Recognition of a helical surface on CtsR by a minibinder

An arginine stands at the rim of a hydrophobic patch on CtsR, a transcriptional regulator from Bacillota, offering a partner both a charged tip and a long aliphatic stem. A 90-residue minibinder is modelled against this surface. Every structure and outcome described here is a computed prediction, not an experimental measurement.

Target sequence: MANIADIIEEYIKARLNRSNSGTIIFRRSELAEKFQCVPSQINYVLSTRFSCNRGYIVETRRGGGGFVRIIRMTLEESEDIIDIICEKVGSGISFKDSISIIRYLYEEEVITKREAHLMEVIIELTTAGSGSEETDAGRAVLLKAMLMVLLRHKK

Starting binder: QDEEGLEELLEKFRDALDELEDLIEDGDSPEGILFFFVEVFEGFVENGDPKDDDEDLELDRELLEALFDYAEENDDDGEDIMELIREVLQ

Co-folded model of the target and the binder:
């Protein structure tokens, strides 16, 4: 029923919630052994469930013994959040990642349901929804512009 | 049909339509269309009736779909986008 990726995700989230700093460090091999899976499954979970667009920073070190650091971003520093979102949206973002950022902001009560809906529809229509030709670059520009409108409107 | 809603929306964004026309004349119509939708978005937010009713959200989608269909049909010929938008307004 629940797949292994969901189980790993919930375990990592539970550890992040118990962390005072919102940061955890682990070895990929330890997690793979714990869940009786291959290391590529851990990499899949990290890349799909703990991306910057979902409010996480994942650092890996090639020569650091397989350690991974995951940092949960906070929304209490609005200027830092704007910089993180704009930097992580960057010069290009996938459709799925853009939707994930919007829904994350809604769940963190940064934006309202109507605001999230409007942004999702506009991105869907202009970059993917009624066609498949929109580029990651145009989506990134559009998303950043709309988020700046919202943040300006709040203050 | 909700053409009256579309006309009201386009009236609210006349400044954005003028800016879109300028971008089309400069040959940057794809970017102009994207920023046109940013101005549409801002208009919805500024007239912010904080409705979470599913019927109001569906109306928002229908209006945005109509605007997109109009703009997409003219994406390859930027000078026609503004003319077609004005025809919808009438």
């Amino acid at each position: 029923m629940a797949n292994i990726a969901d189980i790993i995700e919930e375990y990592i989230k539970a550890r992040l919630n118990r962390s005072n700093s919102g940061t955890i460090i682990f070895r990929r091999s330890e997690l793979a052994e714990k869940f009786q899976c291959v290391p590529s499954q851990i990499n899949y979970v990290l890349s799909t469930r703990f991306s910057c667009n979902r409010g996480y920073i994942v650092e890996t070190r090639r020569g650091g013994g397989g350690f991974v650091r995951i940092i949960r971003m906070t929304l209490e520093e609005s200027e830092d959040i704007i910089d993180i979102i704009c930097e992580k949206v960057g010069s290009g973002i996938s459709f799925k990642d853009s939707i994930s950022i919007i829904r994350y902001l809604y769940e963190e009560e940064v934006i309202t349901k109507r605001e999230a809906h409007l942004m999702e529809v506009i991105i869907e229509l202009t970059t993917a929804g009624s066609g498949s030709e929109e580029t990651d670059a145009g989506r990134a520009v559009l998303l950043k512009a709309m988020l700046m409108v919202l943040l300006r409107h709040k203050k | 049909q909700d053409e009256e809603g579309l006309e009201e929306l386009l009236e609210k964004f006349r400044d954005a339509l003028d800016e879109l026309e300028d971008l089309i004349e400069d040959g940057d119509s794809p970017e102009g269309i994207l920023f046109f939708f940013v101005e549409v978005f801002e208009g919805f937010v500024e007239n912010g009736d904080p409705k979470d009713d599913d019927e109001d959200l569906e109306l928002d989608r229908e209006l945005l779909e109509a605007l997109f269909d109009y703009a997409e049909e003219n994406d390859d010929d930027g000078e026609d986008i503004m003319e077609l938008i004005r025809e919808v307004l009438q």

The arginine is target Arg114, and it meets binder Asp49 and Asp60. The binder's second helix sets Phe41 among target Leu118, Met119, Ile122, Met146, Val149 and Leu150, while its third runs from target Lys113 to Thr126. Each variant is made from the template, the best design so far, which is initially the starting binder.

1. Binder phenylalanine 44 goes to valine and glutamate 65 to glutamine. The original residues rest against target Leu118 and Leu125, respectively. The pair leaves the predicted hold on the target looser than the template's. Val44 reaches target Arg114 and Leu118, and Gln65 keeps its neighbour, but binder Phe41 loses target Leu118 and Ile122 while gaining Glu115. The ring at 44 may help seat Phe41.

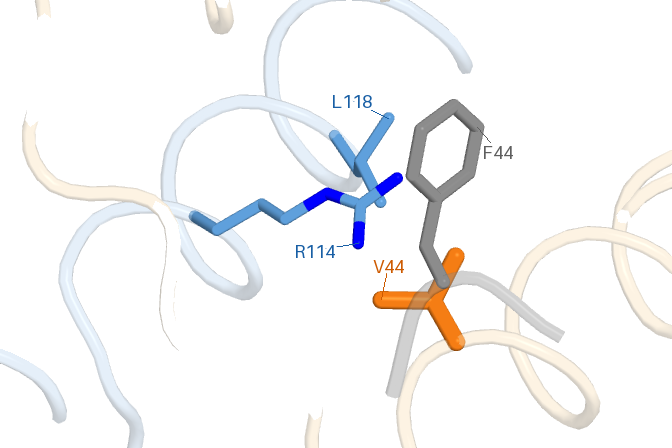
Phenylalanine 44 to valine near Arg114 and Leu118, with the old binder overlaid on the new pose, the old side chain gray, the new orange and target residues blue. These views use one predicted model apiece and draw its polar contacts as dashes; a bond that most other predictions lack is treated as absent in the text.

2. Binder phenylalanine 44, against target Leu118, becomes glutamate, and loop lysine 51, which grazes target Arg114, becomes tryptophan. Modelling suggests that the binder loses much of its affinity. No reliable placement emerges. A carboxylate beside a leucine is a plausible cost, though the tryptophan may contribute.

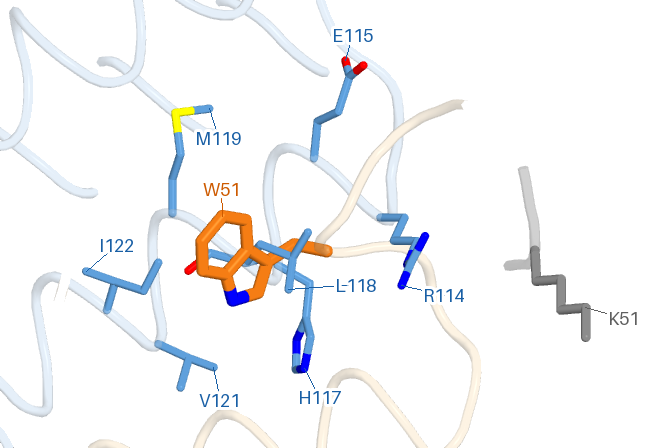
Lysine 51 to tryptophan, overlaid on the template's pose, with target residues including Arg114, Glu115 and Leu118.

3. Binder glutamate 46, beside target His153, becomes histidine, and leucine 57 becomes tyrosine. The leucine lies against target Lys113, Arg114 and His117, with a backbone hydrogen bond to the last. The change is predicted to hurt binding severely. The complex is too uncertain to read, but tyrosine may be too large for the leucine's niche.

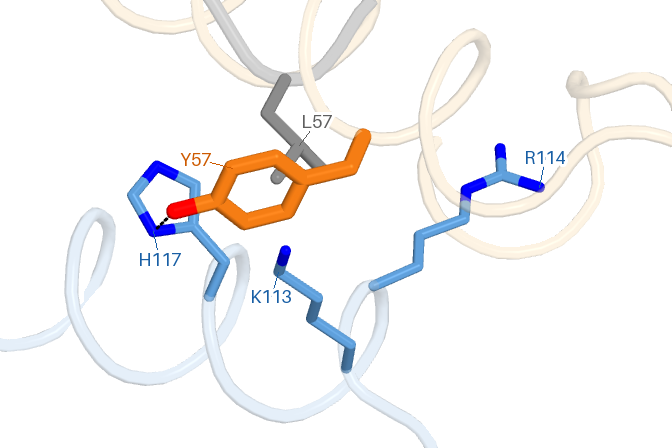
Leucine 57 to tyrosine beside target Lys113, Arg114 and His117.

4. Binder aspartate 54, salt-bridged to target Lys113, becomes glutamate, and phenylalanine 68, against target Leu125 and Thr126, becomes histidine. Relative to the template, the modelled interaction is stronger, and both mutations are carried forward. Glu54 gives up the bridge, while His68 touches target Leu125 and hydrogen-bonds to its backbone. The binder shifts, bringing its Glu31 to target Arg61 and its Glu42 to target His153. A polar ring probably suits this edge, although neither mutation is tested alone.

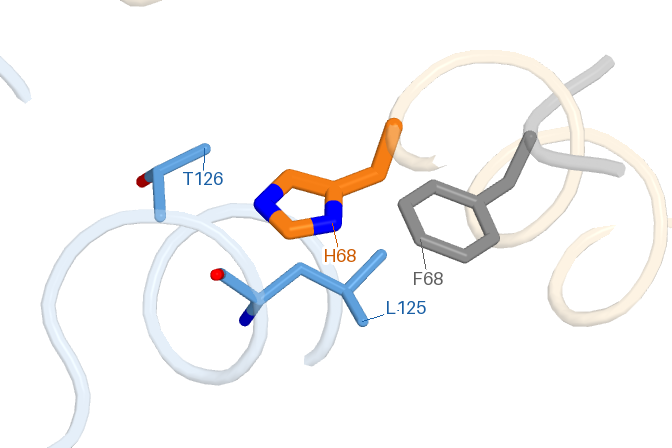
Phenylalanine 68 to histidine near target Leu125 and Thr126, with the old binder overlaid on the new pose.

5. Binder leucine 23, in the first helix, becomes methionine, and proline 30, in the second, becomes glutamine. The leucine just brushes target Arg61, and the proline has no lasting partner. The computed effect on binding is favorable, and this variant becomes the template. Neither new residue holds the target steadily, and binder Glu31 leaves target Arg61, so the contacts do not explain the gain.

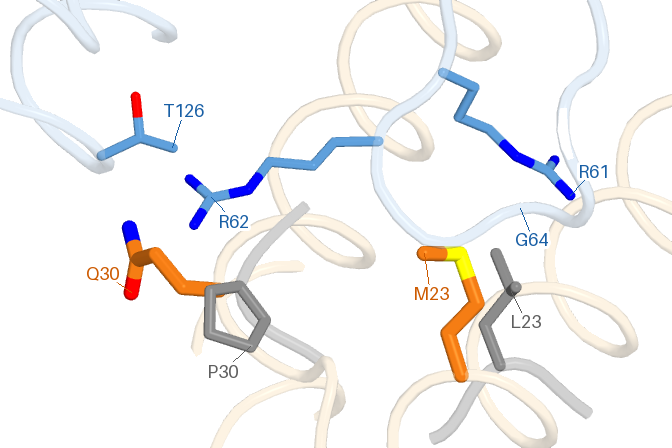
Leucine 23 to methionine and proline 30 to glutamine, with target Arg61, Arg62, Gly64 and Thr126.

6. Binder glutamate 42 goes to glutamine and aspartate 56 to valine. In the current template Glu42 touches target Val149 and His153, hydrogen-bonds to that histidine and forms a salt bridge with Arg152, whereas Asp56 has no steady partner. The mutations leave the predicted hold looser. Gln42 retains only Val149, and Val56 meets target Arg114. The lost polar interactions probably outweigh the new contact.

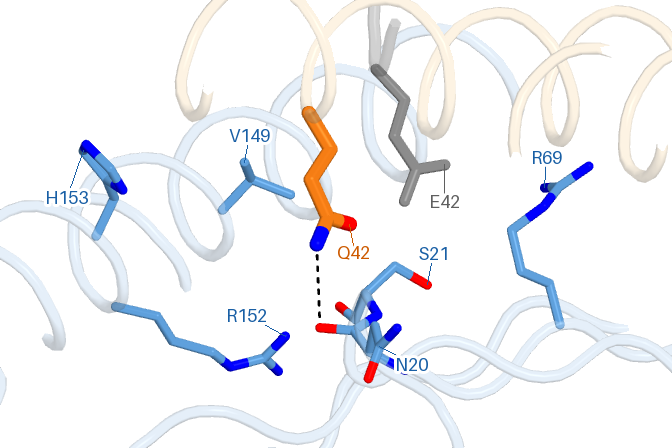
Glutamate 42 to glutamine, with target residues including Val149, Arg152 and His153.

7. Binder lysine 51, at the fringe of target Arg114, becomes aspartate, and glutamate 65, against target Leu125, becomes lysine. Modelling suggests that the binder loses affinity. Asp51 forms no stable pair with the arginine, Lys65 only skims Leu125, and binder Glu42 loses its packing against target His153. An opposite charge near the arginine seems insufficient without suitable geometry.

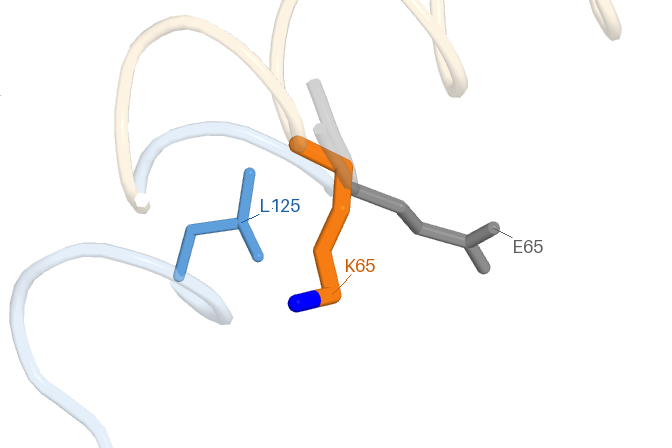
Glutamate 65 to lysine beside target Leu125.

8. Binder glutamate 42, the partner of target Arg152 and His153, goes to glutamine, and loop aspartate 49, which has a backbone hydrogen bond with target Arg114, goes to proline. The change is expected to hurt binding greatly. Gln42 again keeps only target Val149, while Pro49 preserves the backbone bond. The steeper fall than in variant 6 may reflect loop strain or the removal of a negative charge near the arginine.

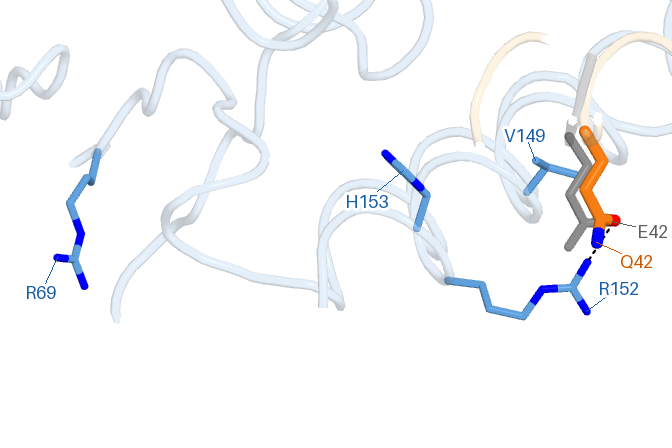
Glutamate 42 to glutamine, with target Arg69, Val149, Arg152 and His153.

9. Binder phenylalanine 44, now against target Arg114 and Leu118, becomes valine, and valine 88, which grazes that arginine from the fourth helix, becomes leucine. Relative to the template, the modelled interaction is much weaker. Val44 keeps both neighbours, but Leu88 has no steady contact and binder Asp49 loses its backbone bond to the arginine. As in variant 1, a smaller residue at 44 appears to unsettle nearby contacts.

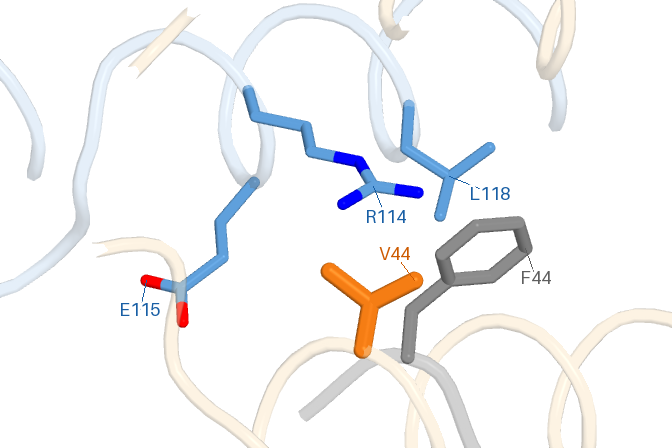
Phenylalanine 44 to valine beside target Arg114, Glu115 and Leu118.

10. Binder aspartate 18, a first-helix residue with no lasting target contact, becomes leucine, and glutamate 42, bonded to target Arg152 and His153, becomes glutamine. The predicted effect is detrimental. Leu18 stays off the interface and Gln42 keeps only target Val149. The same loss with different companion mutations suggests that the carboxylate matters.

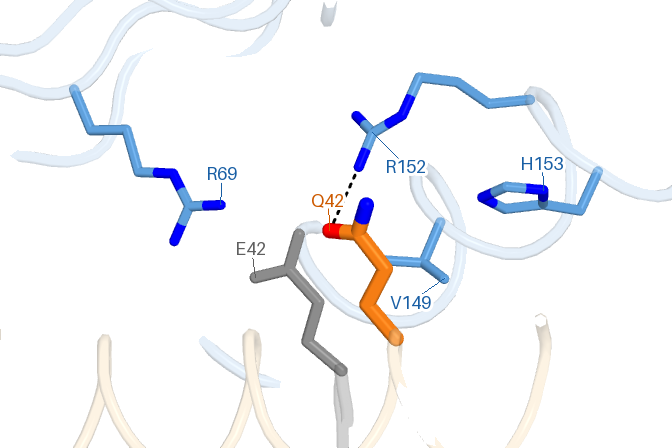
Glutamate 42 to glutamine, shown with target Val149, Arg152, His153 and Arg69.

11. Binder glutamate 42 goes to valine and leucine 57 to histidine. The former engages target Val149, Arg152 and His153, and the latter target Lys113, Arg114 and His117. The mutations leave the computed hold far looser. The binder cannot be placed with confidence, perhaps because a charged anchor and a nonpolar one are removed together.

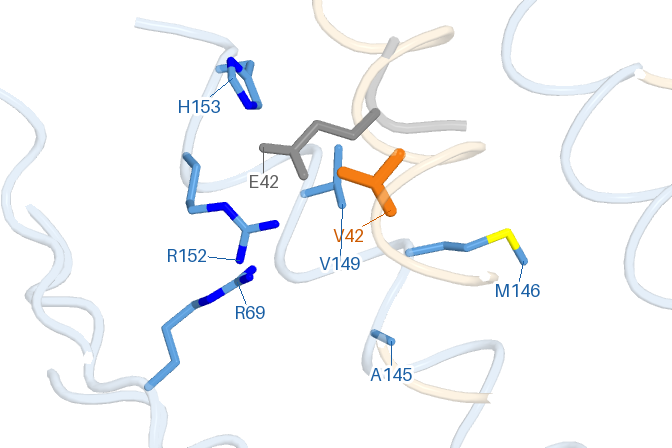
Glutamate 42 to valine, overlaid on the template's pose, with target residues including Val149, Arg152 and His153.

12. Binder glutamate 19 becomes glutamine and phenylalanine 35 becomes glutamate. They sit in the first and second helices, neither in steady touch with the target. Modelling suggests a loss of affinity. The new residues also stay clear, yet binder Glu42 loses its hydrogen bond to target His153, and binder Val45 parts from target Val149. An indirect disturbance of the second helix is possible.

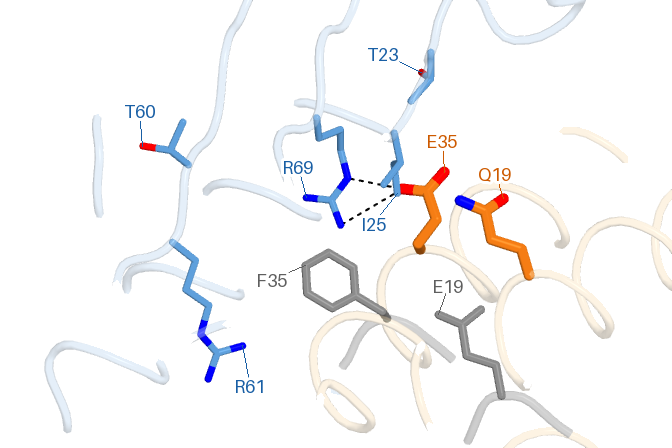
Phenylalanine 35 to glutamate and glutamate 19 to glutamine, with target residues including Ile25, Arg61 and Arg69.

13. Binder valine 38, against target Ala145, becomes phenylalanine, and glutamate 39, with no regular partner, becomes aspartate. The change is predicted to hurt binding badly. Phe38 reaches target Arg69, Ala145 and Met146, and Asp39 brushes Arg69. The pose shifts, however, separating binder Glu42 from target His153 and binder Leu64 from target Leu118. The ring probably acts as a wedge.

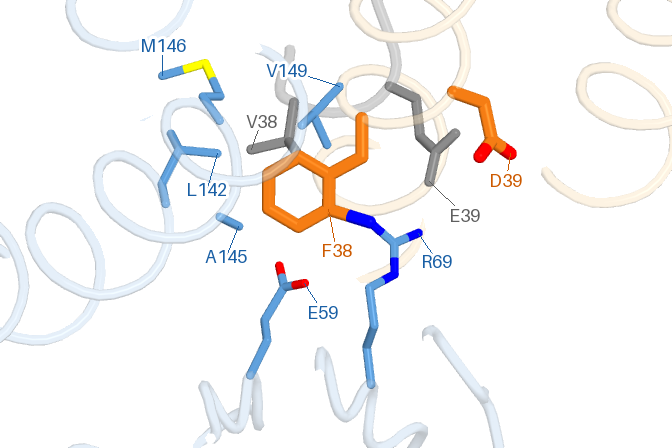
Valine 38 to phenylalanine and glutamate 39 to aspartate, with target residues including Arg69, Ala145 and Met146.

14. Binder glutamate 31, now without a steady contact, goes to alanine, and valine 38, facing target Ala145, goes to methionine. Relative to the template, the modelled interaction is much weaker. Met38 finds target Leu142 instead, and the binder's first helix gains target Leu151 and Lys155, but binder Glu42 again loses target His153. Extra bulk at 38 seems to displace contacts worth more than those it adds.

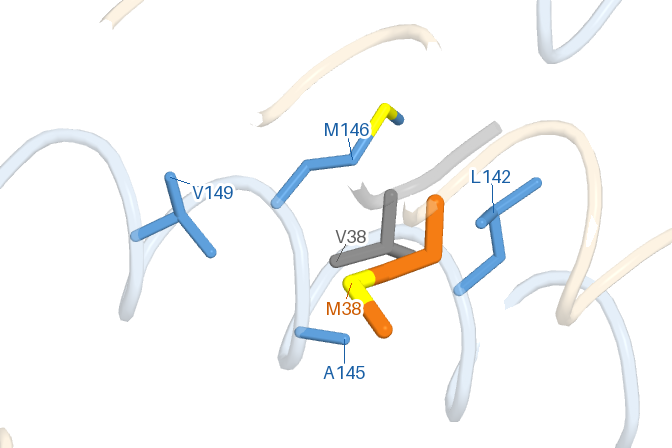
Valine 38 to methionine among target Leu142, Ala145, Met146 and Val149.

15. Binder glutamate 31 and phenylalanine 41 both become tyrosine. Glu31 has no firm partner, whereas Phe41 fills the hydrophobic centre around target Met119, Ile122 and Met146. The computed effect is strongly detrimental. No dependable pose results. Burying a hydroxyl without a hydrogen-bond partner is a likely cause, though Tyr31 cannot be excluded.

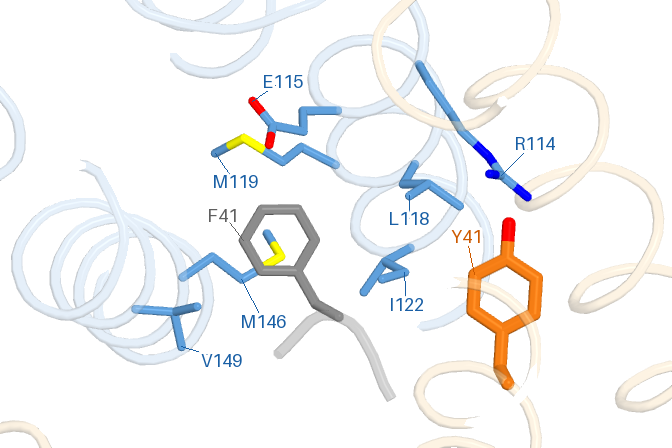
Phenylalanine 41 to tyrosine, overlaid on the template's pose, with target residues including Leu118, Met119, Ile122 and Met146.

16. Binder phenylalanine 37, against target Ile122 and Thr126, becomes leucine, and phenylalanine 44, against target Arg114 and Leu118, becomes methionine. The pair leaves the predicted hold far looser. Leu37 keeps only Ile122 and Met44 only Leu118, while binder Lys51 comes close to the like-charged target Arg114. Hydrophobicity alone apparently does not replace the broad faces of the rings.

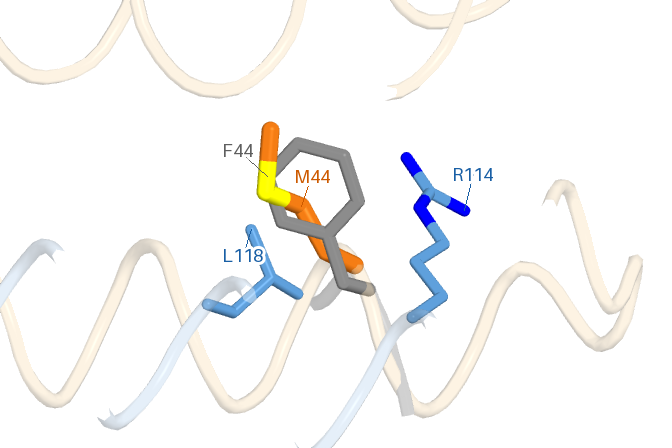
Phenylalanine 44 to methionine beside target Arg114 and Leu118.

17. Binder phenylalanine 37, covering target Ile122 and Thr126, goes to leucine, and aspartate 60, which is salt-bridged to target Arg114 and touches Leu118, goes to glutamate. Modelling suggests a large loss of affinity. Glu60 keeps both interactions, but Leu37 only skims target Ile122 and Leu125, and binder Phe44 and Asp49 lose the arginine. Poorer filling at 37 and a longer acid that repositions the arginine may both contribute.

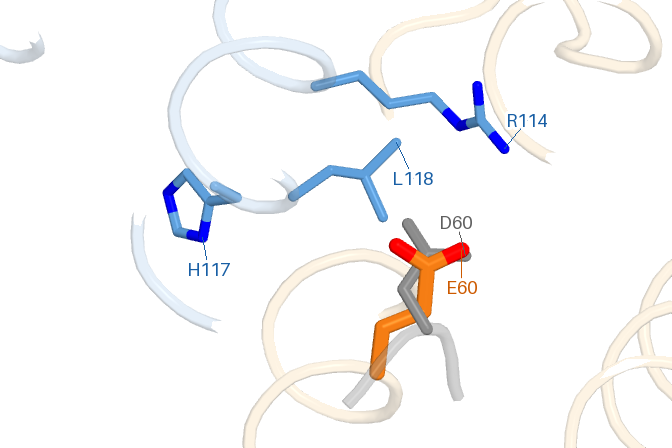
Aspartate 60 to glutamate beside target Arg114, His117 and Leu118.

18. Binder phenylalanine 44, against target Arg114 and Leu118, becomes aspartate, and leucine 57, against target Lys113, Arg114 and His117, becomes asparagine. The change is expected to hurt binding severely. The model finds no trustworthy arrangement. Short polar side chains probably cannot cover the leucine and the aliphatic stems in this part of the target, despite its positive charge.

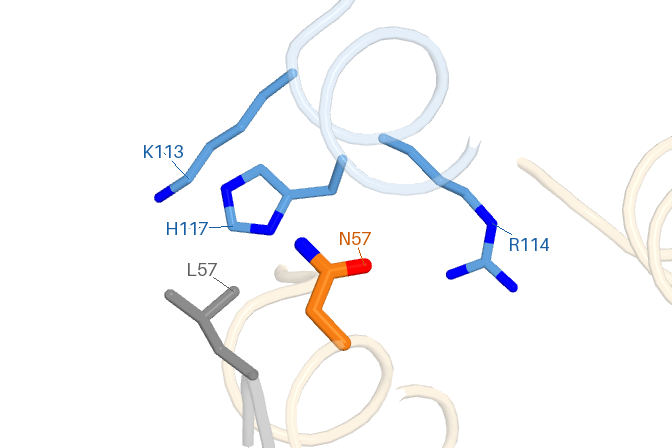
Leucine 57 to asparagine beside target Lys113, Arg114 and His117.

The best design is variant 5, which is predicted to bind far better than the starting binder. It carries leucine 23 to methionine, proline 30 to glutamine, aspartate 54 to glutamate and phenylalanine 68 to histidine, and its interface is modelled with confidence.

Final binder: QDEEGLEELLEKFRDALDELEDMIEDGDSQEGILFFFVEVFEGFVENGDPKDDEEDLELDRELLEALHDYAEENDDDGEDIMELIREVLQ

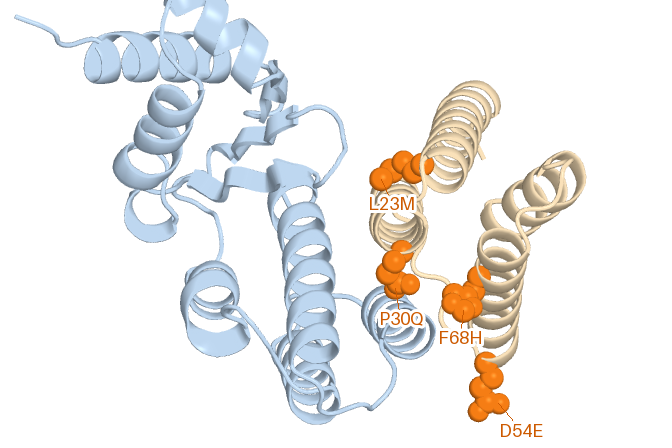
The final complex, with the target pale blue, the binder pale orange and the side chains that differ from the start as orange spheres.

The predictions favor a binder with an aromatic centre: Phe41 in the target's hydrophobic patch, Phe37 over target Ile122 and Thr126, and Phe44 over target Arg114 and Leu118. Around these they favor a compact Val38 opposite target Ala145 and an aliphatic Leu57 among target Lys113, Arg114 and His117. Binder Val45 and Leu64 extend the nonpolar face, though neither is varied.

At the margins, the predictions favor well-placed polar groups: binder Glu42 for target Arg152 and His153, binder Asp49 and Asp60 for target Arg114, and binder His68 for the backbone of target Leu125. Because the mutations all come in pairs, each preference is an inference. Together they argue against shrinking the binder's central rings or making them polar, adding bulk at 38, removing the charge at 42, and placing polar or aromatic side chains at 57.